Nanobody substitutions against an isochorismatase-like protein

The target is the isochorismatase-like domain-containing protein from Ferroplasmaceae.

Target sequence: MEQNNVILIVDMINDFVTGKFGNKNALNAANRAADVLKYNKMPVVFARDFHIKNDPEFRVWGEHALMNTPASEIYEKLKKYPDFIINKRHYDAFHDTDLDSLLRFLNAKKLYLFGISTDICVMHTASGAFYRNYDVTVVSDLCASIDENNHEDALKKIKINYGYNSIDSEEFKGVIKNE

Starting nanobody, numbered sequentially along its chain: EVQLLESGGGLVQPGGSLRLSCAASGFTLDFFYMSWVRQAPGKGPEWVSGINFIDGSTYYADSVQGRFTISRDNSKNTLYLQMNSLRAEDTAVYYCARSAVEFLGSGGYTVTEKSRGQGTLVTVSS

Backbone model:
């Protein structure tokens, strides 16, 4: 039985790229991701915030990424790439979603993880993957945080606490080419 | 690149049978929700049949239920549509389609077409 490598994209949606929490780092990462994925043949799983009214997270961030609104739509340049879309209401894309069962079906062993924000949803999703025994490589310049220090700190913690190394998008293009 | 190549279409009399094939390349089809879609002249596309990627469960439009059978051969990376008891209204271009799946939570999901092949023409005529 062949092992599958899977791309897992977190929260590259309008509210985090161009909308309420949009920022230059997120926009650059999302545009770079769209360029990198042009020749991709690996399965693409996209996990996105898809909140209902009064979600507890709004106490911290205010209302954002409401389901079935433009705010929760996948960033336009990335809309064509997902094979599977996981709607989530928490930082960790595994929490209360079908993500784990989907990845088991795909026979996924290695996840190439990236998205927004490096220090929030990406880091919490890496933790979820660690507890479920997935191997993860983070694609570092396809991740973004509004604060570059938080971005770098998150990458360090992911490496130290979970043993998950990162590669940049140039190395990742090499992975895509060989798949 | 991802490619889907349909074959096996042709002219057949009412009551006859055809087997359509769809060769997939650039991806392993058994990991995806695969469908057959048809488009009759002057009409919009009509979903015909699908095969679930998880457990291999098969689904059919009411118009073809009991007459058509979707199947796959993973060793050949090929999807099939066996069409029996063909009727004039089955005349259409048949497309093999790879679908994207959106999980809605609580086990539900929706399926949308991501890509399709060039199609193969089936004409059912006296």
């Amino acid at each position: 039985m062949e092992q599958n490598n899977v791309i897992l994209i977190v929260d590259m949606i309008n509210d985090f790229v161009t909308g309420k929490f949009g920022n230059k780092n997120a926009l650059n990462a999302a545009n770079r991701a769209a360029d990198v994925l042009k020749y991709n043949k690996m399965p693409v799983v996209f996990a996105r915030d898809f909140h209902i009214k009064n979600d507890p997270e709004f106490r911290v961030w205010g209302e954002h990424a409401l389901m079935n609104t433009p705010a929760s739509e996948i960033y336009e340049k990335l809309k064509k790439y997902p094979d599977f879309i996981i709607n989530k209401r928490h930082y960790d894309a595994f929490h209360d979603t079908d993500l784990d069962s989907l990845l088991r079906f795909l026979n996924a062993k290695k996840l190439y993880l990236f998205g927004i924000s490096t220090d929030i949803c990406v880091m919490h999703t890496a933790s979820g993957a660690f507890y479920r025994n997935y191997d993860v490589t983070v694609v570092s310049d396809l991740c973004a945080s509004i604060d570059e220090n938080n971005h770098e700190d998150a990458l360090k913690k992911i490496k130290i606490n979970y043993g998950y190394n990162s590669i940049d998008s140039e190395e990742f293009k090499g992975v895509i080419k060989n798949e | 690149e991802v490619q889907l190549l349909e074959s096996g279409g042709g002219l057949v009399q009412p009551g006859g049978s055809l087997r359509l094939s769809c060769a997939a390349s650039g991806f392993t089809l058994d990991f995806f929700y695969m469908s057959w879609v048809r488009q009759a002249p002057g009409k919009g596309p009509e979903w015909v049949s699908g095969i679930n990627f998880i457990d291999g469960s098969t689904y059919y439009a009411d118009s073809v239920q009991g007459r058509f059978t979707i199947s796959r051969d993973n060793s050949k990376n090929t999807l099939y549509l066996q069409m029996n008891s063909l009727r004039a209204e089955d005349t259409a271009v048949y497309y093999c389609a790879r679908s994207a799946v959106e999980f809605l939570g609580s086990g539900g999901y929706t399926v949308t077409e991501k890509s399709r092949g060039q199609g193969t023409l089936v004409t059912v005529s006296s």

All structures and effects on binding described here are computed predictions, not laboratory measurements.

Problem: What does p.Gly105Asn do in the binder's CDR3?

Solution: The mutant ranks about the same as its parent, the best design so far, and is not kept. Glycine only grazes target Asp98, and asparagine only grazes target Phe50, Met67, Asn87 and Arg89. The added amide finds no firm partner.

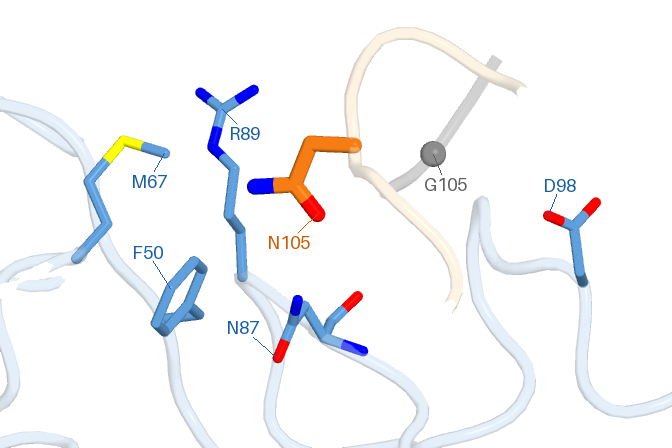
Close-up of p.Gly105Asn, with the old residue in gray, the new one in orange, and target Phe50, Met67, Asn87, Arg89 and Asp98 in blue. These views use one predicted model apiece and draw its polar contacts as dashes; a bond that most other predictions lack is treated as absent in the text.

Problem: How does p.Gly107Ile, further along the binder's CDR3, fare?

Solution: It ranks level with the parent, which stays. Neither residue keeps up any contact with the target, so the new hydrophobic side chain appears to have nothing there to bury itself against.

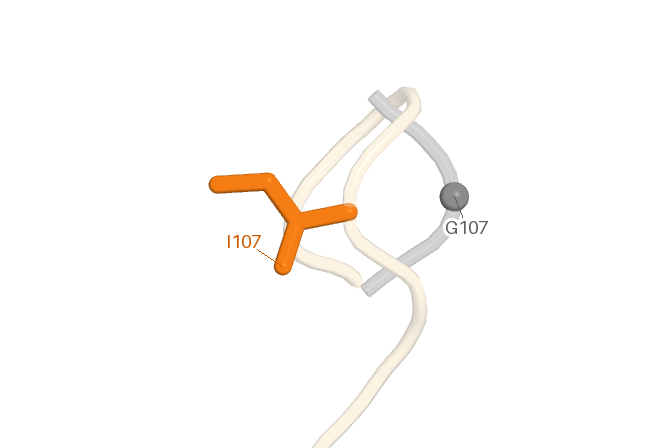
The p.Gly107Ile site, with the old binder laid onto the new pose and no target residue near enough to draw.

Problem: What follows from p.Ala100Thr in the binder's CDR3?

Solution: This mutant ranks better and becomes the parent. Alanine rests only against target Asp83. Threonine keeps that contact, reaches target Pro82 and Ile85, and hydrogen-bonds to the Pro82 backbone. A small side chain with both a hydroxyl and a methyl seems well matched to this mix of exposed backbone and nonpolar surface.

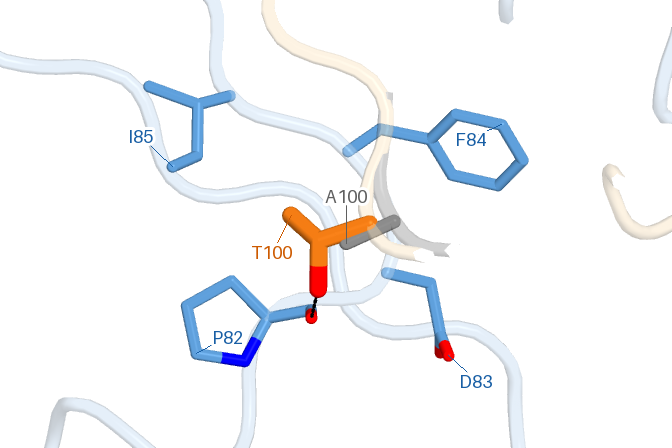
Substitution p.Ala100Thr beside target Pro82, Asp83, Phe84 and Ile85.

Problem: What is the effect of p.Phe32Arg in the binder's CDR1?

Solution: By the model, the mutant is less likely to bind, and it is dropped. Phenylalanine lies against target Pro43 and Asp83, whereas arginine forms a salt bridge with Asp83 but leaves Pro43. Binder Thr100 loses touch with target Asp83, and binder Lys114 trades packing against target Pro82 for a hydrogen bond to its backbone. The new charge pair apparently cannot make up for the lost packing.

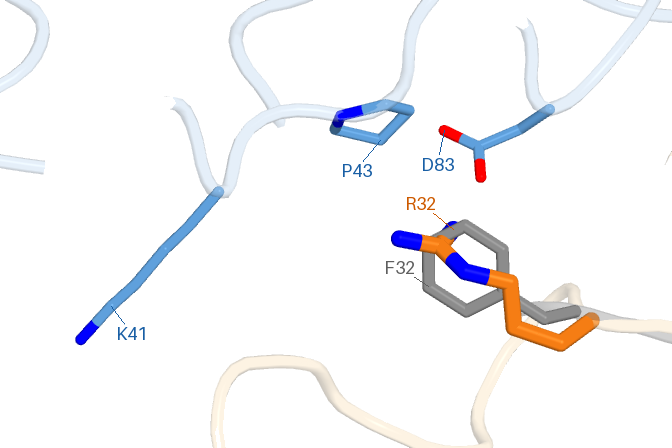
Substitution p.Phe32Arg with target Lys41, Pro43 and Asp83.

Problem: How does p.Thr100Leu in the binder's CDR3 compare with the parent?

Solution: It ranks worse, so threonine stays. Leucine touches the whole target stretch from Pro82 to Ile85, but its side chain cannot hydrogen-bond to the Pro82 backbone. Binder Lys114 gains a bond to that backbone while losing its packing against target Tyr81 and Pro82. A compact polar residue seems worth more here than added hydrophobic surface.

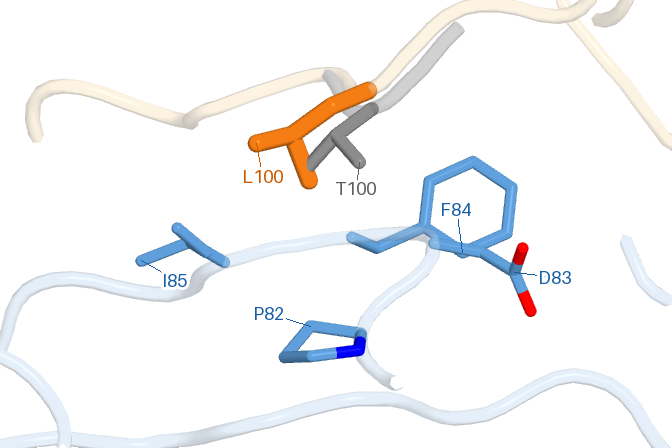
Substitution p.Thr100Leu alongside target Pro82 through Ile85.

Problem: What happens with p.Phe103Arg in the binder's CDR3?

Solution: The mutant ranks far worse and is discarded. Phenylalanine nestles against target Phe84, Ile86, Asp98 and Leu102. Arginine retains the Ile86 contact and the backbone hydrogen bond to target Ile85, and adds a salt bridge to Asp98, but gives up Phe84 and Leu102. Packing also lapses between binder Glu102 and target Asn87, and between binder Lys114 and target Pro82. This largely hydrophobic patch probably suits a ring much better than a charge.

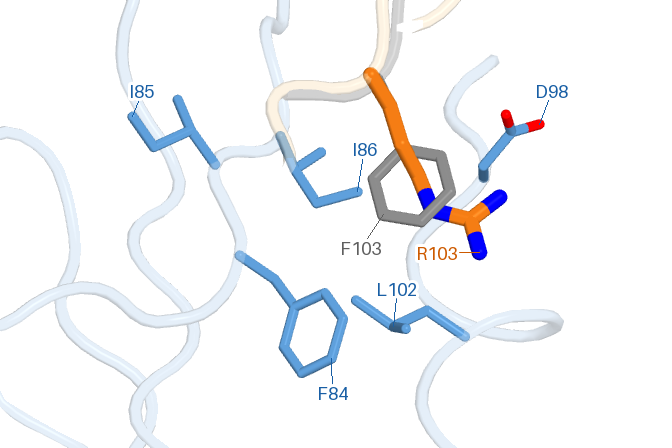
Substitution p.Phe103Arg among target Phe84, Ile85, Ile86, Asp98 and Leu102.

Problem: What does p.Phe103Glu do at the same binder position?

Solution: It is far less likely to bind, by the model, and phenylalanine remains. Glutamate keeps the backbone bond to target Ile85, but loses target Phe84 and Leu102 and brings a negative charge close to target Asp98. Binder Phe53 also loses its packing with target Leu102, as does binder Glu102 with target Asn87. Since both charges fare badly, the missing ring is the likely common cause.

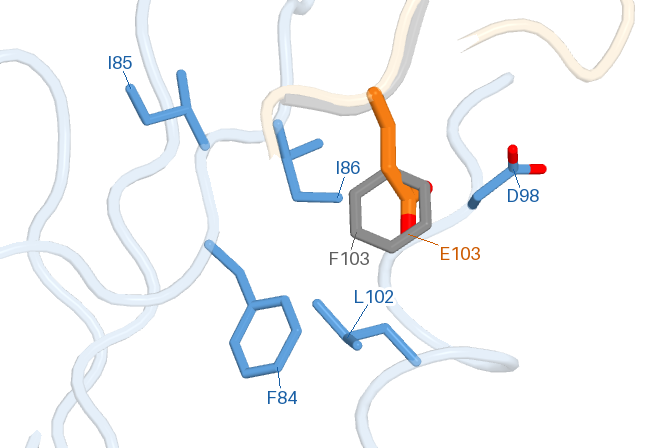
Substitution p.Phe103Glu among target Phe84, Ile85, Ile86, Asp98 and Leu102.

Problem: How does the binder respond to p.Phe53Glu in CDR2?

Solution: This mutant ranks worse and is set aside. The ring contacts target Phe84, Leu102 and Phe105, while glutamate reaches only Phe105, which binder Phe31 now touches too. Holding a carboxylate beside this nonpolar surface may be costly, because it partly shields the charge from water.

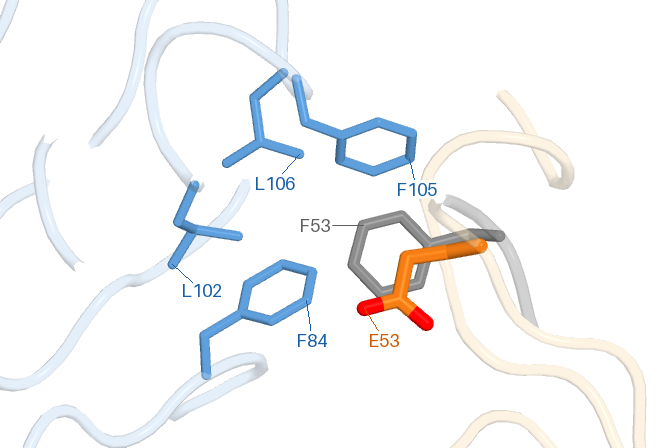
Substitution p.Phe53Glu facing target Phe84, Leu102, Phe105 and Leu106.

Problem: How does the binder respond to p.Phe53Gln in CDR2?

Solution: The model finds it more likely to bind, and it becomes the parent. Like glutamate, glutamine gives up target Phe84 and Leu102 and keeps target Phe105, which binder Phe31 again joins. The comparison suggests that glutamate's drawback is its charge. Why glutamine outranks phenylalanine is not evident from the contacts.

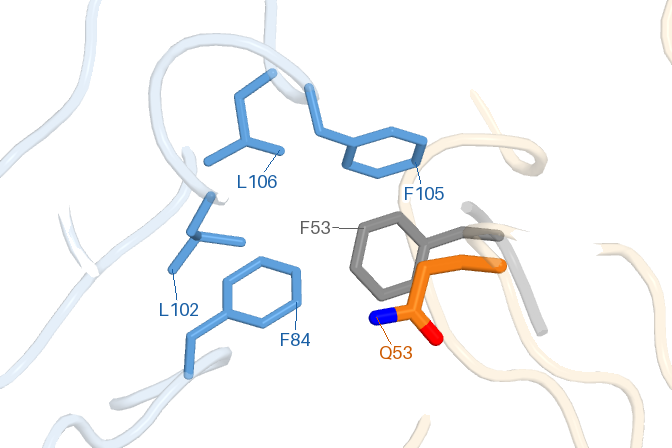
Substitution p.Phe53Gln facing target Phe84, Leu102, Phe105 and Leu106.

Problem: What comes of the charge reversal p.Asp30Lys in the binder's CDR1?

Solution: It ranks better and is carried forward. Both residues merely brush target Phe105, but nearby binder Thr28 now leans against target Glu2 and hydrogen-bonds to it. Replacing a negative charge with a positive one may let the loop settle nearer that acidic residue, an indirect effect.

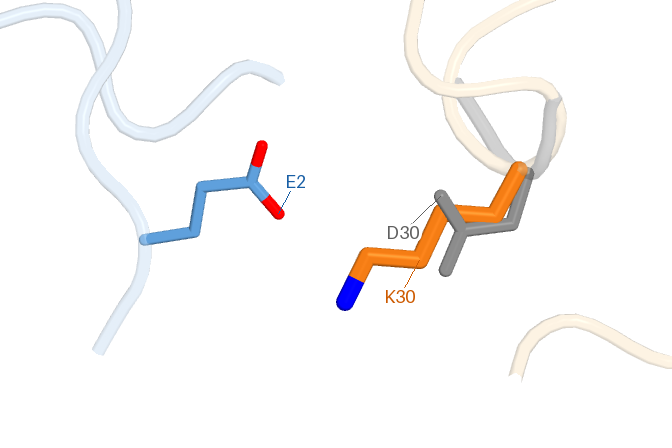
Substitution p.Asp30Lys with target Glu2.

Problem: What does p.Gly26Tyr do in the binder's CDR1?

Solution: The ranking is essentially unchanged, and the parent stays. Tyrosine rests against target Lys41, which glycine scarcely reaches. Contact with a flexible, probably exposed lysine may be worth little.

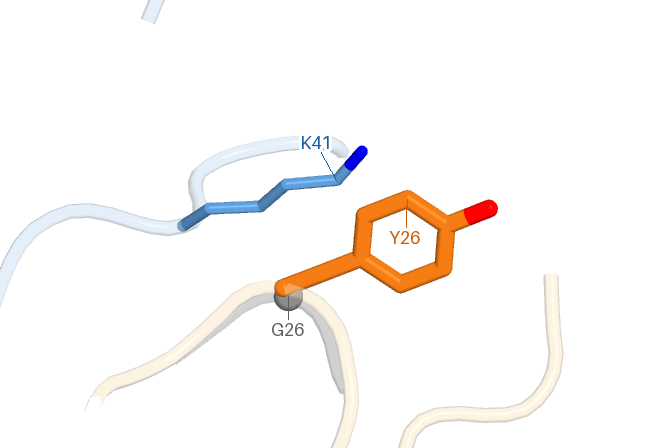
Substitution p.Gly26Tyr next to target Lys41.

Problem: How does p.Leu104Ile in the binder's CDR3 fare?

Solution: By the model, it is about as likely to bind as the parent, so leucine is retained. Each isomer only skims target Asn87, and moving the side chain's branch point seems to alter little at the interface.

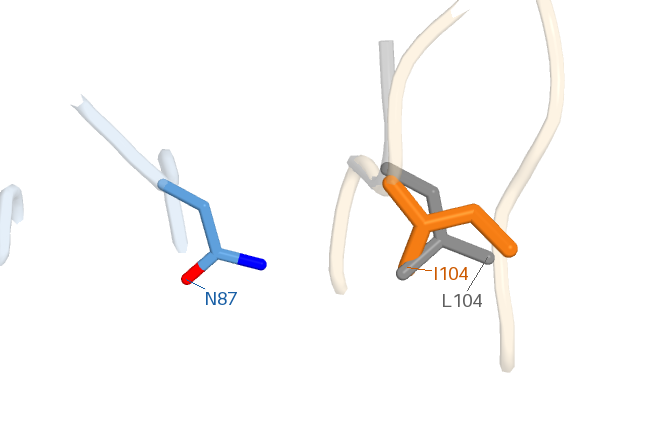
Substitution p.Leu104Ile near target Asn87.

Problem: What is the effect of p.Thr28Asn in the binder's CDR1?

Solution: The mutant ranks on a par with the parent and is not adopted. Threonine's hydrogen bond and packing with target Glu2 give way to a glancing contact. That bond therefore seems dispensable, and it may not be what explains the gain from p.Asp30Lys.

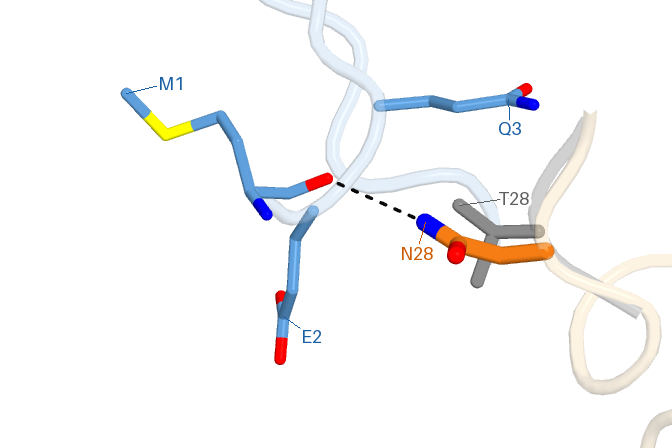
Substitution p.Thr28Asn with target Met1, Glu2 and Gln3.

Problem: What happens with p.Lys114Gln, near the end of the binder's CDR3?

Solution: It ranks far worse, and lysine stays. Lysine lies along target Tyr81, Pro82 and Asp83, hydrogen-bonding to the Tyr81 backbone and forming a salt bridge with Asp83. Glutamine hydrogen-bonds to Asp83 and to the backbones of Tyr81 and Pro82, but has neither the packing nor the salt bridge. Neutral hydrogen bonds appear a poor replacement for lysine's charge and long aliphatic stem.

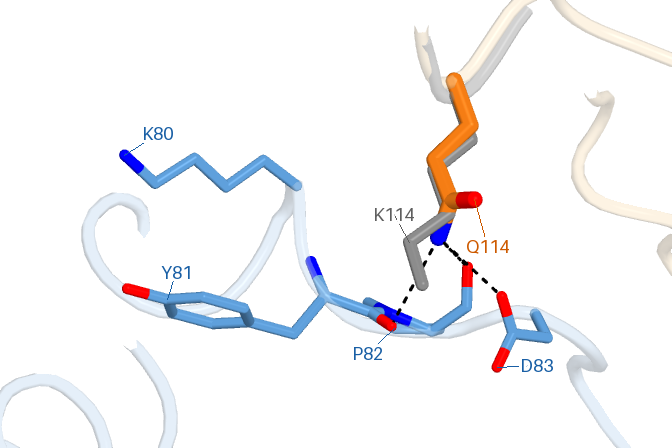
Substitution p.Lys114Gln beside target Lys80, Tyr81, Pro82 and Asp83.

Problem: How does p.Gln53Tyr in the binder's CDR2 compare with the parent?

Solution: Binding is far less likely, by the model, so glutamine is kept. Tyrosine loses glutamine's contact with target Phe105 and hardly reaches target Leu102. It does not recover the contacts that phenylalanine makes here, perhaps because a ring lengthened by a hydroxyl cannot sit the same way.

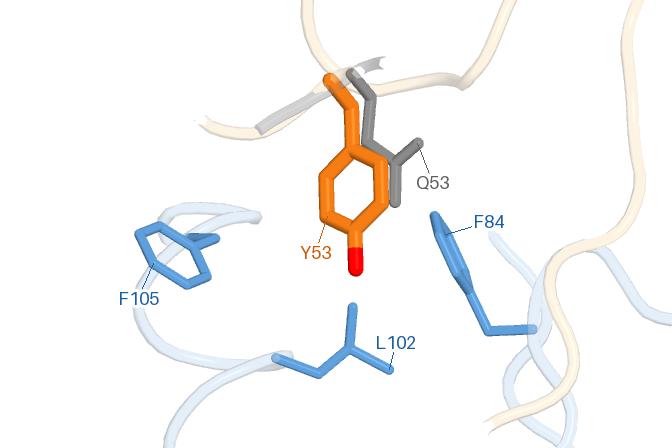
Substitution p.Gln53Tyr with target Phe84, Leu102 and Phe105.

Problem: What follows from p.Phe32Met in the binder's CDR1?

Solution: This mutant ranks far worse and is dropped. In this parent the ring contacts target Pro43, Asp83 and Phe84, of which methionine keeps only Asp83. Binder Thr28 also lets go of target Glu2, and binder Lys114 loses its packing with target Asp83. Taken with the arginine result, this suggests that the site favors a flat, rigid ring over a flexible chain, even a hydrophobic one.

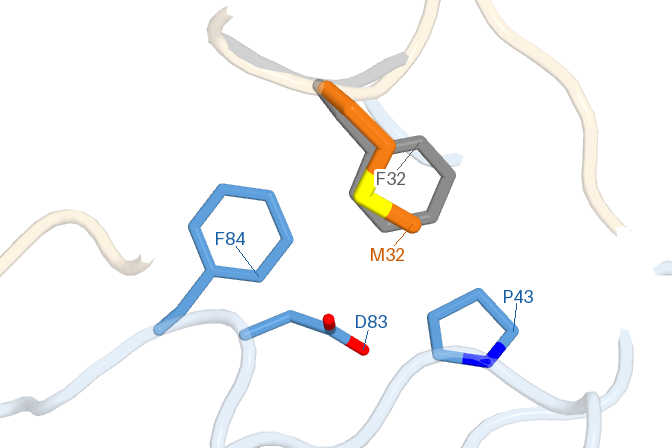
Substitution p.Phe32Met beside target Pro43, Asp83 and Phe84.

Problem: What does p.Thr28Leu do in the binder's CDR1?

Solution: It ranks about the same, and the parent is unchanged. Leucine still touches target Glu2, without the hydrogen bond. Meanwhile binder Lys30 gains a salt bridge to that glutamate, and binder Gln53 reaches target Phe84. These shifts may offset one another, though the asparagine result suggests that the position is simply tolerant.

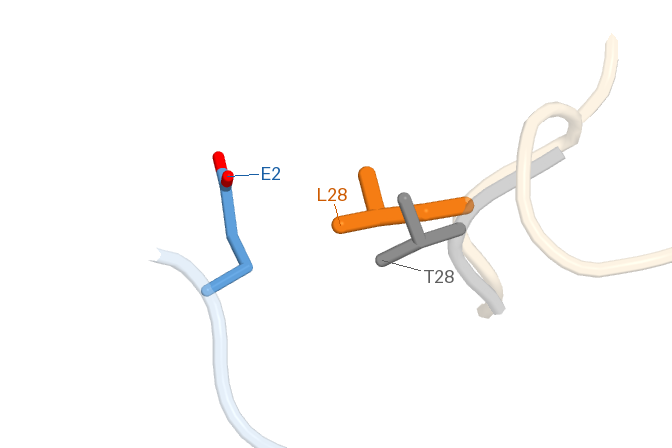
Substitution p.Thr28Leu next to target Glu2.

Problem: How does p.Thr100Tyr in the binder's CDR3 fare?

Solution: The mutant ranks far worse and is not kept. Threonine fits against target Pro82, Asp83 and Ile85, but with tyrosine the model cannot place the binder reliably, so no new contacts can be described. Given the leucine result, a plausible reading is that the site has too little room for a large ring.

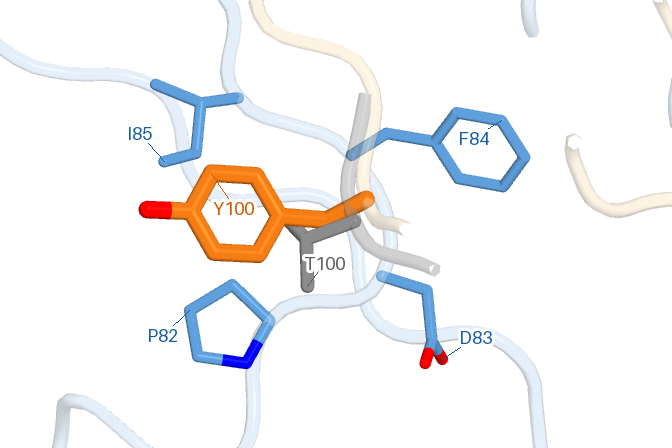
Substitution p.Thr100Tyr with target Pro82 through Ile85.

The best design overall carries p.Asp30Lys, p.Phe53Gln and p.Ala100Thr. It ranks far better than the starting nanobody, and its interface is predicted with confidence.

Final sequence: EVQLLESGGGLVQPGGSLRLSCAASGFTLKFFYMSWVRQAPGKGPEWVSGINQIDGSTYYADSVQGRFTISRDNSKNTLYLQMNSLRAEDTAVYYCARSTVEFLGSGGYTVTEKSRGQGTLVTVSS

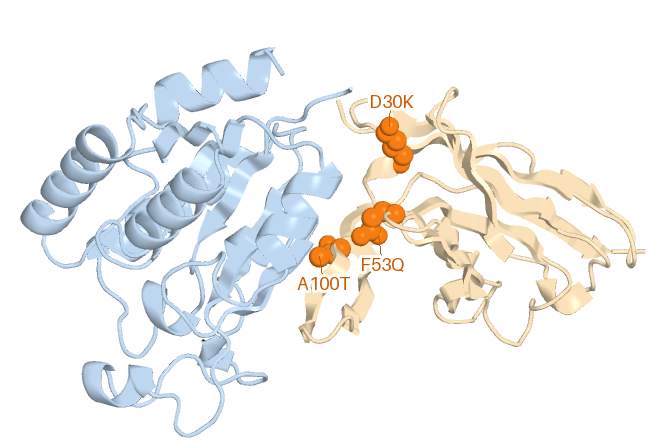
The whole final complex, with the target in pale blue, the binder in pale orange and the side chains that differ from the start as orange spheres.

The predictions favor a CDR3 that runs along the target strand from Phe84 to Asn87. Binder Val101 and Phe103 supply backbone hydrogen bonds, while binder Arg98 and Glu102 form salt bridges with target Asp83 and Arg48, respectively. Of these binder residues, only Phe103 is tested by substitution.

Among the side chains tried in the binder, the model prefers phenylalanine at 32 and 103 to cover the nonpolar surface around target Phe84, and lysine at 114 to pair with target Asp83. It also prefers a small hydrogen-bonding threonine at 100, a neutral glutamine at 53 against target Phe105, and lysine over aspartate at 30. The substitutions tried at binder positions 26, 28, 104, 105 and 107 make little difference. The predictions argue against giving the binder a charge at 103, a flexible chain at 32, bulk at 100, glutamate or tyrosine at 53, or a neutral amide at 114.